# Reading a minibinder interface against an archaeal PUA domain protein

The target is a PUA domain-containing protein from Archaea, and the sequence here may be just one domain of it.

Target sequence: MRFREPTSKEIEEIKKHISIPKNKIILIGERKRKEVFITTPQVYGLLNKLKKEVYSVGVLIGEFKRGRFLLGLGGMVFSKNKRVVVNDKAEQLVLYGRDVFPKSIIHKPELKFGEKCIIVNKKNEAIGIGKVNKDKIINLLDLGWYLRRGG

The site combines a leucine-bearing helix, a stretch of exposed backbone beside it, and the helix and glycine-rich tail that end the chain. A 63-residue minibinder meets it with a small sheet and a helix.

Starting binder: EKLKLGAMEINNKLIVKMKKGDKSQTLVFDLDDLDNIEVVGSKGDIDFEDVQEVIEIVKEVYR

Predicted starting complex, target first:
Amino acid sequence: MRFREPTSKEIEEIKKHISIPKNKIILIGERKRKEVFITTPQVYGLLNKLKKEVYSVGVLIGEFKRGRFLLGLGGMVFSKNKRVVVNDKAEQLVLYGRDVFPKSIIHKPELKFGEKCIIVNKKNEAIGIGKVNKDKIINLLDLGWYLRRGG
Amino acid sequence: EKLKLGAMEINNKLIVKMKKGDKSQTLVFDLDDLDNIEVVGSKGDIDFEDVQEVIEIVKEVYR
Repeated sequence: MRFREPTSKEIEEIKKHISIPKNKIILIGERKRKEVFITTPQVYGLLNKLKKEVYSVGVLIGEFKRGRFLLGLGGMVFSKNKRVVVNDKAEQLVLYGRDVFPKSIIHKPELKFGEKCIIVNKKNEAIGIGKVNKDKIINLLDLGWYLRRGG
Repeated sequence: EKLKLGAMEINNKLIVKMKKGDKSQTLVFDLDDLDNIEVVGSKGDIDFEDVQEVIEIVKEVYR
């Protein structure tokens, strides 16, 4: 797969949906689909030096379809969605695919039933995407999934 | 088949995914000490020589 830097127009479209952290860069992977990845300069530099074929760089955050950026579930960690801070025990459980229960929440903003939120640890690092359901937050995507599928 | 790589940095870990034909490997590197990068996870069926080559390069380059 080929990776390239986005054009100014592509960046403008992406920024309508997410905030790009200072230490992150965007790359476009083009094959059948125009996929959008967010990564660090360090990871990109490593992959360039390895001189092997690269199929994925960082996190897939969405794709371009018919000239419009479509935000994927992985890209929501960089969106304006509200953040729910969980304790260390809940972080571990979320990374194993479990839901978040009320007593594990250190800080929760006002959220509506069914509203998607970013699940973060005490360091404000994203660990997943959740959906509010009455008493708990349903785990829609957790970043531990990548670690478990590593085998 | 040629070795294909994917990588991502998350929560101060570097995750490297390797693919070669039907075989795959996932490596997890701890980035807490860049002078002493350690492999804290390795799972898969890629040949040892290929896995070790990638580990050595990561430790050399990712500083």

All structures and binding outcomes here are computed, not measured. Each candidate makes one or more replacements in the binder and is compared with the working design, the best so far.

## Val58→Glu

What does an acid do in the binder's helix?

Prediction: It strongly destabilizes the complex. Val58 rests against target Leu46, whereas the glutamate version yields no reliable pose. Burying a charge against leucine is probably too costly, and valine stays.

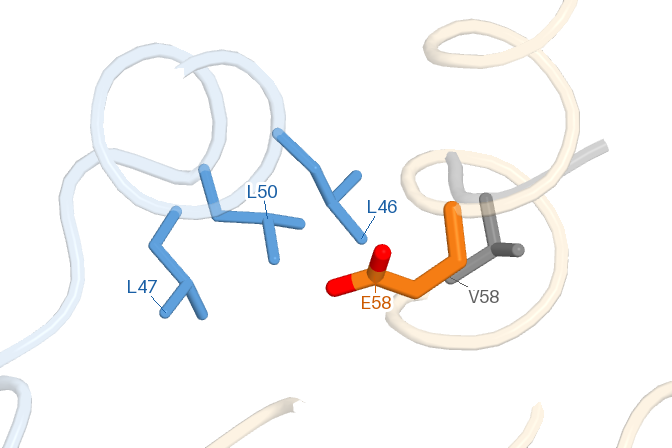
Val58→Glu overlaid on the earlier pose, with the old side chain gray, the new one orange, and target Leu46, Leu47 and Leu50 blue. Each close-up shows one of several predicted models, with close polar atoms joined by dashes; a bond that most other predictions lack is treated as absent in the text.

## Val40→Ile

Does an extra carbon matter in the binder's fourth strand?

Prediction: Stability is essentially unchanged. Neither side chain touches the target consistently, which may explain the indifference. Valine remains.

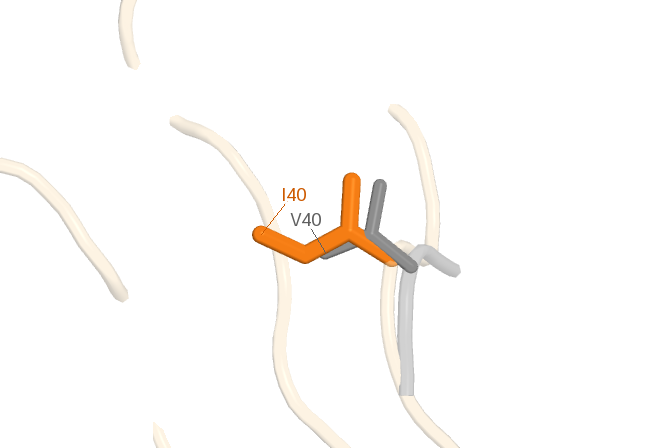
Val40→Ile, with no target residue near enough to draw.

## Ile57→Thr

How does a smaller, more polar helix residue fare?

Prediction: It stabilizes the complex. Isoleucine touches only target Leu50, while threonine also reaches Leu46 and Lys49, and binder Leu5 picks up target Leu47. The smaller side chain may let the helices settle together. Thr57 joins the working design.

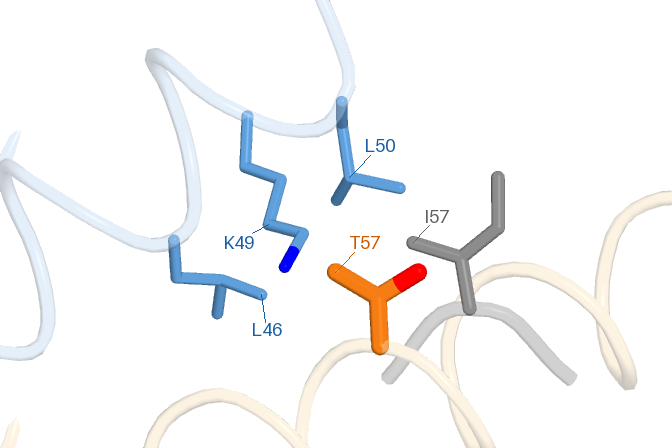
Ile57→Thr with target Leu46, Lys49 and Leu50.

## Lys2→Glu and Asp50→Tyr

What follows from a charge reversal near the N-terminus plus a ring in the helix?

Prediction: Together they stabilize the complex. Asp50 has no lasting contact, but tyrosine lies against target Lys52, whose long hydrocarbon stem suits a ring. That may outweigh placing Glu2 near the like-charged target Glu53, which Lys2 only grazes. Neither is tested alone, and both carry forward.

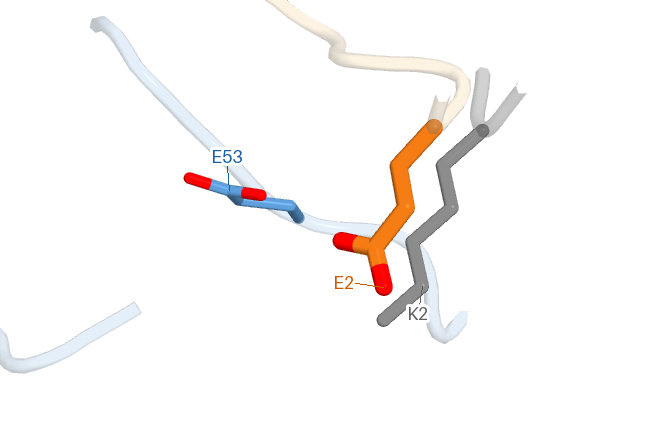
Lys2→Glu with target Glu53.

## Lys4→Ala and Leu14→Phe

What if the first strand loses bulk and the second gains it?

Prediction: The complex is greatly destabilized. Ala4 still touches target Glu53, and Phe14 extends leucine's contact with target Leu46 to Gln42 and Val43. However, binder Leu5 and Ala7 both lose target Leu47. The ring may wedge the surfaces apart, though either replacement could be responsible. Both are dropped.

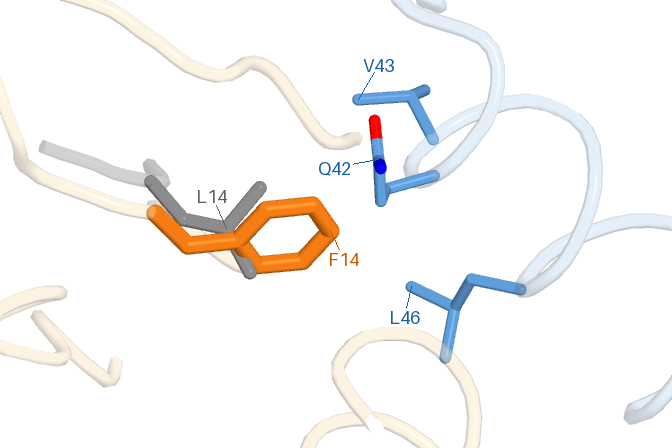
Leu14→Phe with target Gln42, Val43 and Leu46.

## Leu5→Gln, Ala7→Pro and Tyr50→Val

How do two first-strand changes combine with a smaller helix residue?

Prediction: They sharply destabilize the complex. Leu5 and Ala7 normally cover target Leu47 and hydrogen-bond, backbone to backbone, with target Glu53, Tyr55, Ser56 and Gly58. Now the pose shifts: Gln5 meets target Val77, Pro7 meets Leu143, and Val50 only brushes Lys52. Proline lacks a backbone NH and glutamine is polar, so both plausibly disrupt the pairing. None is kept.

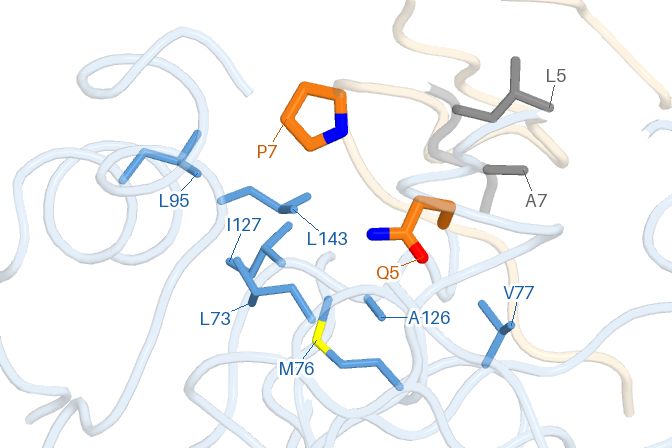
Leu5→Gln and Ala7→Pro, with the old binder overlaid on the new pose, among target residues including Val77 and Leu143.

## Lys19→Leu

Can a hydrophobic residue stand in for this second-strand lysine?

Prediction: The complex is destabilized by a wide margin. Both side chains lie against target Tyr55. Elsewhere, binder Met8 loses target Val59 and binder Leu14 loses target Leu46, but these shifts hardly explain so large an effect. Lysine stays.

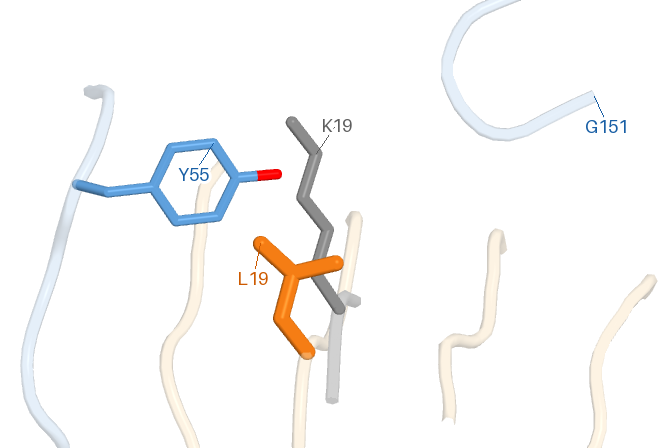
Lys19→Leu with target Tyr55 and Gly151.

## Leu3→Lys, Lys4→Asn and Lys17→Pro

What comes of moving a charge along the N-terminus and putting proline in the second strand?

Prediction: A large destabilization results. Lys3 puts positive charge beside target Lys52, where leucine sat, and position 4 trades target Glu53 for Tyr55. Pro17 touches target Gly150 but gives up lysine's hydrogen bond there and its Tyr55 contact. Repulsion and strand distortion may both contribute, and the set is discarded.

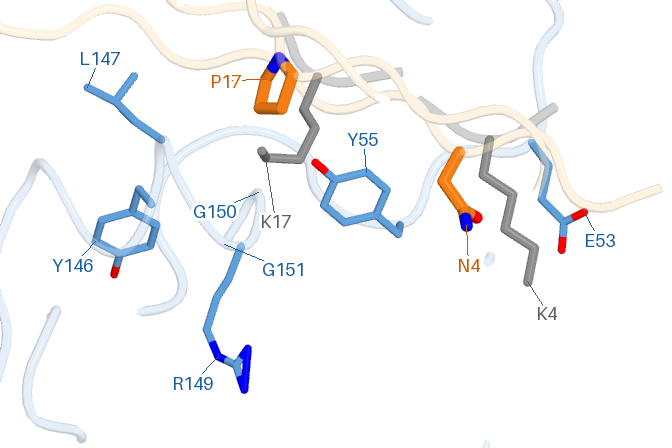
Lys17→Pro and Lys4→Asn with target residues including Glu53, Tyr55 and Gly150.

## Val54→Trp

How does the largest side chain fare in the binder's helix?

Prediction: It heavily destabilizes the complex. Tryptophan touches target Leu50 just as valine does, but binder Leu5 loses target Leu47 and binder Leu14 loses target Leu46. Its bulk probably pries these neighbors away. Valine remains.

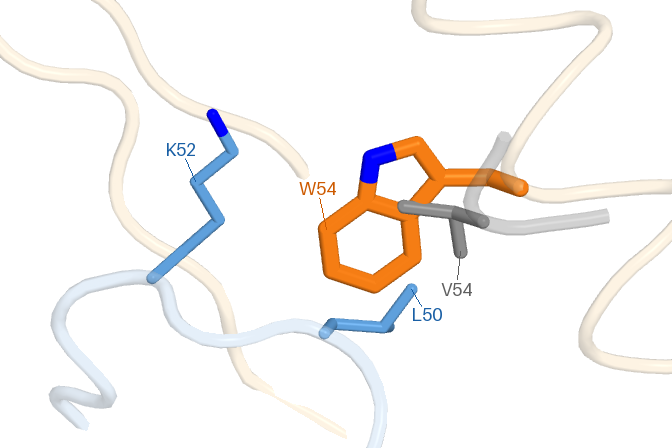
Val54→Trp with target Leu50 and Lys52.

## Asn11→Tyr

What does a ring do in the loop after the first strand?

Prediction: Stability stays about level. Tyrosine preserves asparagine's contact with target Glu125 and its hydrogen bond to the Ala126 backbone, and adds Leu143. Lost contacts at binder Met8 and Leu14 may offset that gain. Asparagine is retained.

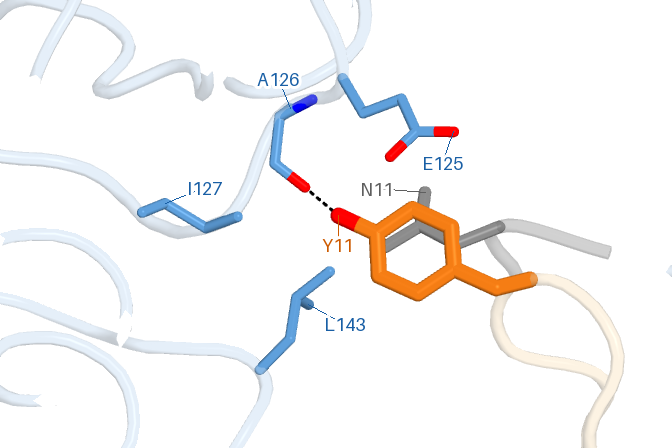
Asn11→Tyr with target Glu125, Ala126, Ile127 and Leu143.

## Leu5→Val

Does a shorter hydrophobic residue make a difference in the first strand?

Prediction: It destabilizes the complex. Valine keeps the backbone pairing and still touches target Leu47, Leu50 and Lys52, but may fill the space less fully. Binder Asn11 also loses its hydrogen bond to target Ala126. Leucine stays.

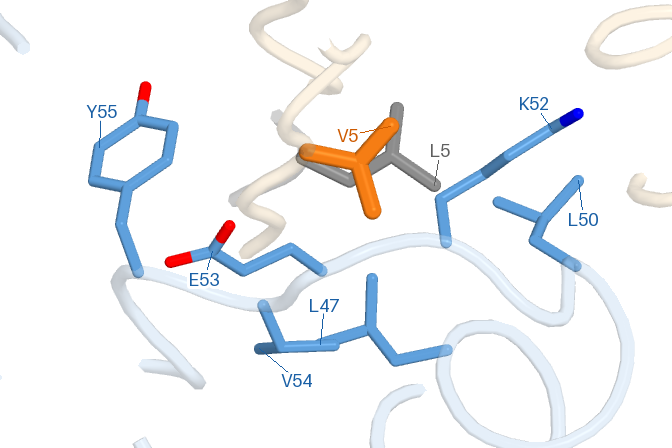
Leu5→Val with target residues including Leu47, Leu50 and Lys52.

## Leu3→Ile, Met8→Val and Lys17→Met

What happens with two β-branched residues and one charge fewer?

Prediction: The trio stabilizes the complex. Ile3 keeps target Lys52, and Val8 keeps Gly58 and Tyr146 while releasing Val59. Met17 exchanges lysine's Tyr55 contact and Gly150 hydrogen bond for packing against target Tyr146 and Gly150. Methionine suits an aromatic neighbor and valine favors strands, but their shares cannot be separated. All three enter the working design.

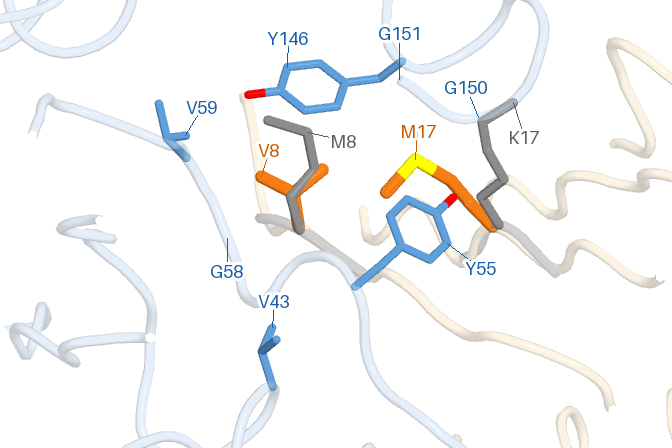
Lys17→Met and Met8→Val with target residues including Gly58, Tyr146 and Gly150.

## Glu9→Lys, Tyr50→Ala and Val54→Ile

How does a first-strand charge reversal combine with two helix changes?

Prediction: Stability falls steeply. Glu9 hydrogen-bonds to target Thr40 and leans on Val43, whereas lysine only skims Val43. Ala50 loses tyrosine's contact with target Lys52 and its hydrogen bond to the Leu50 backbone. Ile54 still meets Leu50. The lost bonds are plausible causes, and none of the replacements is kept.

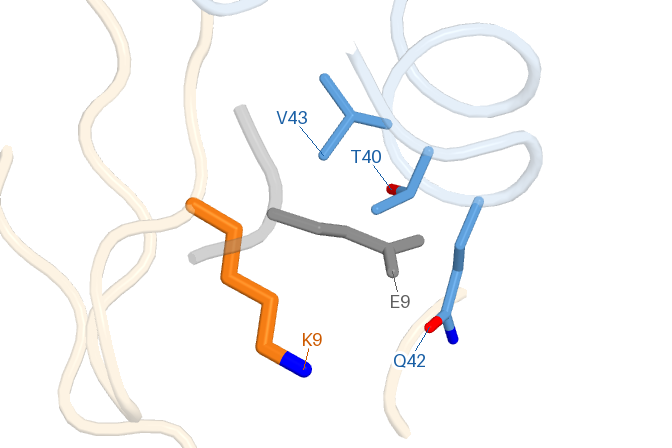
Glu9→Lys with target Thr40, Gln42 and Val43.

## Lys4→Leu

What does removing this first-strand charge do?

Prediction: It destabilizes the complex. Leucine touches target Glu53 and Tyr55, as lysine does, but cannot complement the glutamate's charge. That may be the cost, although no salt bridge is modelled there. Lysine remains.

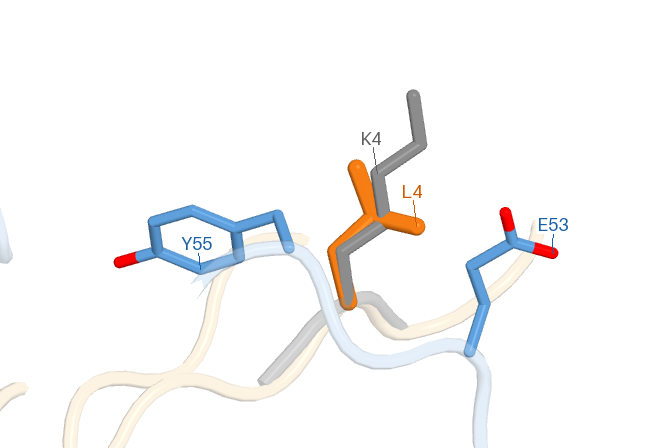
Lys4→Leu with target Glu53 and Tyr55.

## Ile15→Arg

How does a long, charged residue behave in the second strand?

Prediction: The complex is severely destabilized. Isoleucine nestles against target Tyr146 and Leu147. Arginine touches both and hydrogen-bonds to their backbone and that of Arg148, but binder Met17 loses target Tyr146 and binder Lys19 loses target Gly150. The new bonds apparently cannot repay putting charge on a hydrophobic patch. Isoleucine stays.

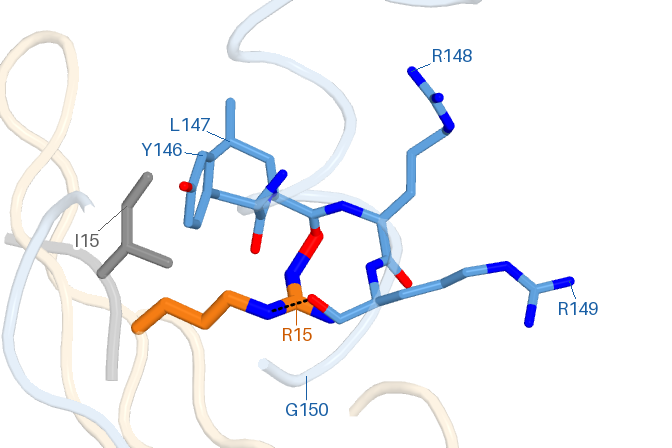
Ile15→Arg with target Tyr146 through Gly150.

## Asn11→Gly, Tyr50→Asp and Thr57→Ala

What if three side chains shrink at once?

Prediction: They greatly destabilize the complex. Gly11 lets go of target Glu125 and Ala126, Asp50 of Leu50 and Lys52, and Ala57 of Leu46. A new salt bridge between binder Glu53 and target Lys52 seems insufficient compensation. The working design is unchanged.

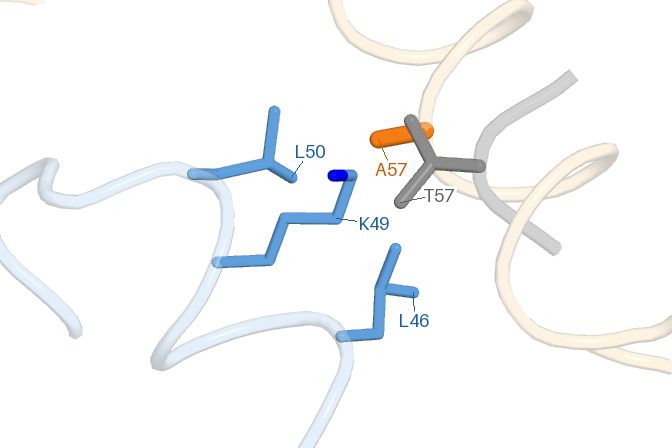
Thr57→Ala with target Leu46, Lys49 and Leu50.

## Lys4→Ala, Gly6→Leu and Met17→Lys

What follows from redistributing bulk and charge across the first two strands?

Prediction: A major loss of stability follows. Ala4 keeps target Tyr55 but loses Glu53. Leu6 presses on target Tyr55 and Ser56, which glycine scarcely touches, and may crowd the paired strands. Lys17 swaps packing on target Tyr146 and Gly150 for a hydrogen bond to the Arg149 backbone. No single cause is isolated, and all are dropped.

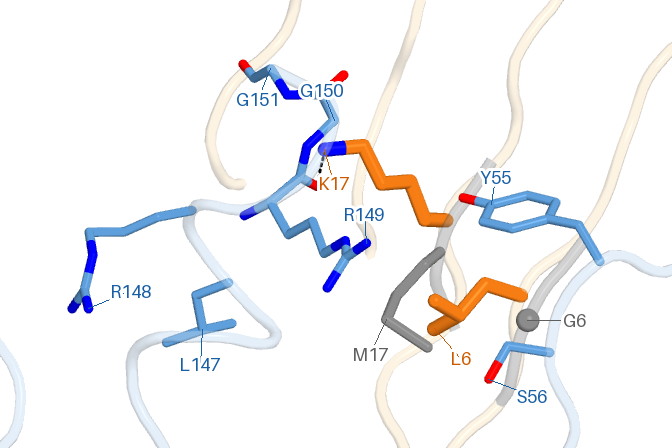
Met17→Lys and Gly6→Leu with target residues including Tyr55, Ser56 and Arg149.

## Lys19→Val

How does a short, branched residue fare at this second-strand position?

Prediction: Stability barely moves. Valine keeps target Tyr55, loses Gly150, and touches Arg149 instead of hydrogen-bonding to its backbone. The charge therefore looks dispensable here. Leucine's earlier result may reflect its shape or the different working design. Lysine is retained.

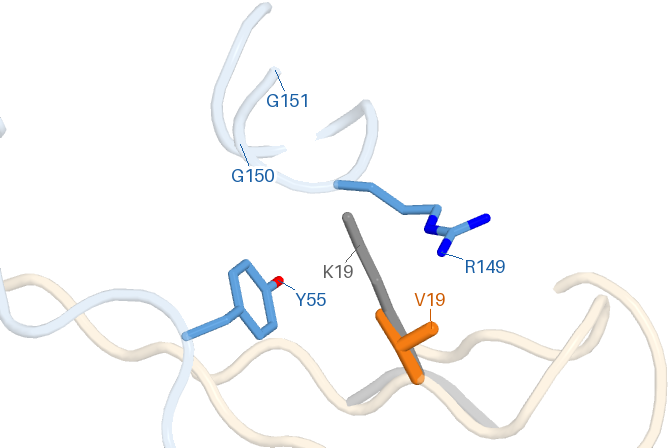
Lys19→Val with target Tyr55, Arg149, Gly150 and Gly151.

## What this target wants from a binder

The best design carries Lys2→Glu, Leu3→Ile, Met8→Val, Lys17→Met, Asp50→Tyr and Ile57→Thr. It is predicted to form a far more stable complex than the starting binder, with a confidently modelled interface.

Final binder: EEIKLGAVEINNKLIVMMKKGDKSQTLVFDLDDLDNIEVVGSKGDIDFEYVQEVIETVKEVYR

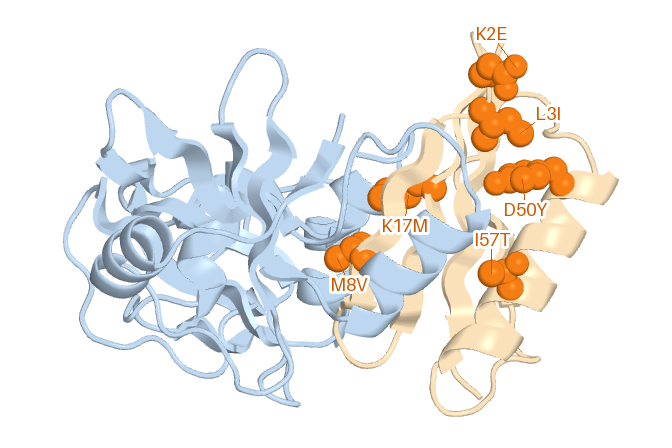
The final complex, with the target pale blue, the binder pale orange and side chains that differ from the start as orange spheres.

The predictions favor a first strand that pairs with the target's backbone through binder Leu5 and Ala7, with leucine's full reach toward target Leu47 and Leu50. They prefer lysine at binder position 4, beside target Glu53.

Against target Leu46 and Leu50, they favor compact helix residues: binder Val54, Thr57 and Val58. Near target Tyr146 and Leu147, they favor hydrophobic residues, namely binder Ile15 and, on combined evidence, Val8 and Met17. Binder Tyr50 against target Lys52 and binder Glu9 at target Thr40 also look useful, though neither is tested alone. Binder positions 11 and 40 tolerate tyrosine and isoleucine respectively, while 19 accepts valine but fares badly with leucine.

The predictions argue against charge at binder positions 15 and 58, great bulk at 54 and, less directly, proline in the strands or larger residues at 6 and 14. Extra contacts at one position appear to help only when the rest of the interface stays seated.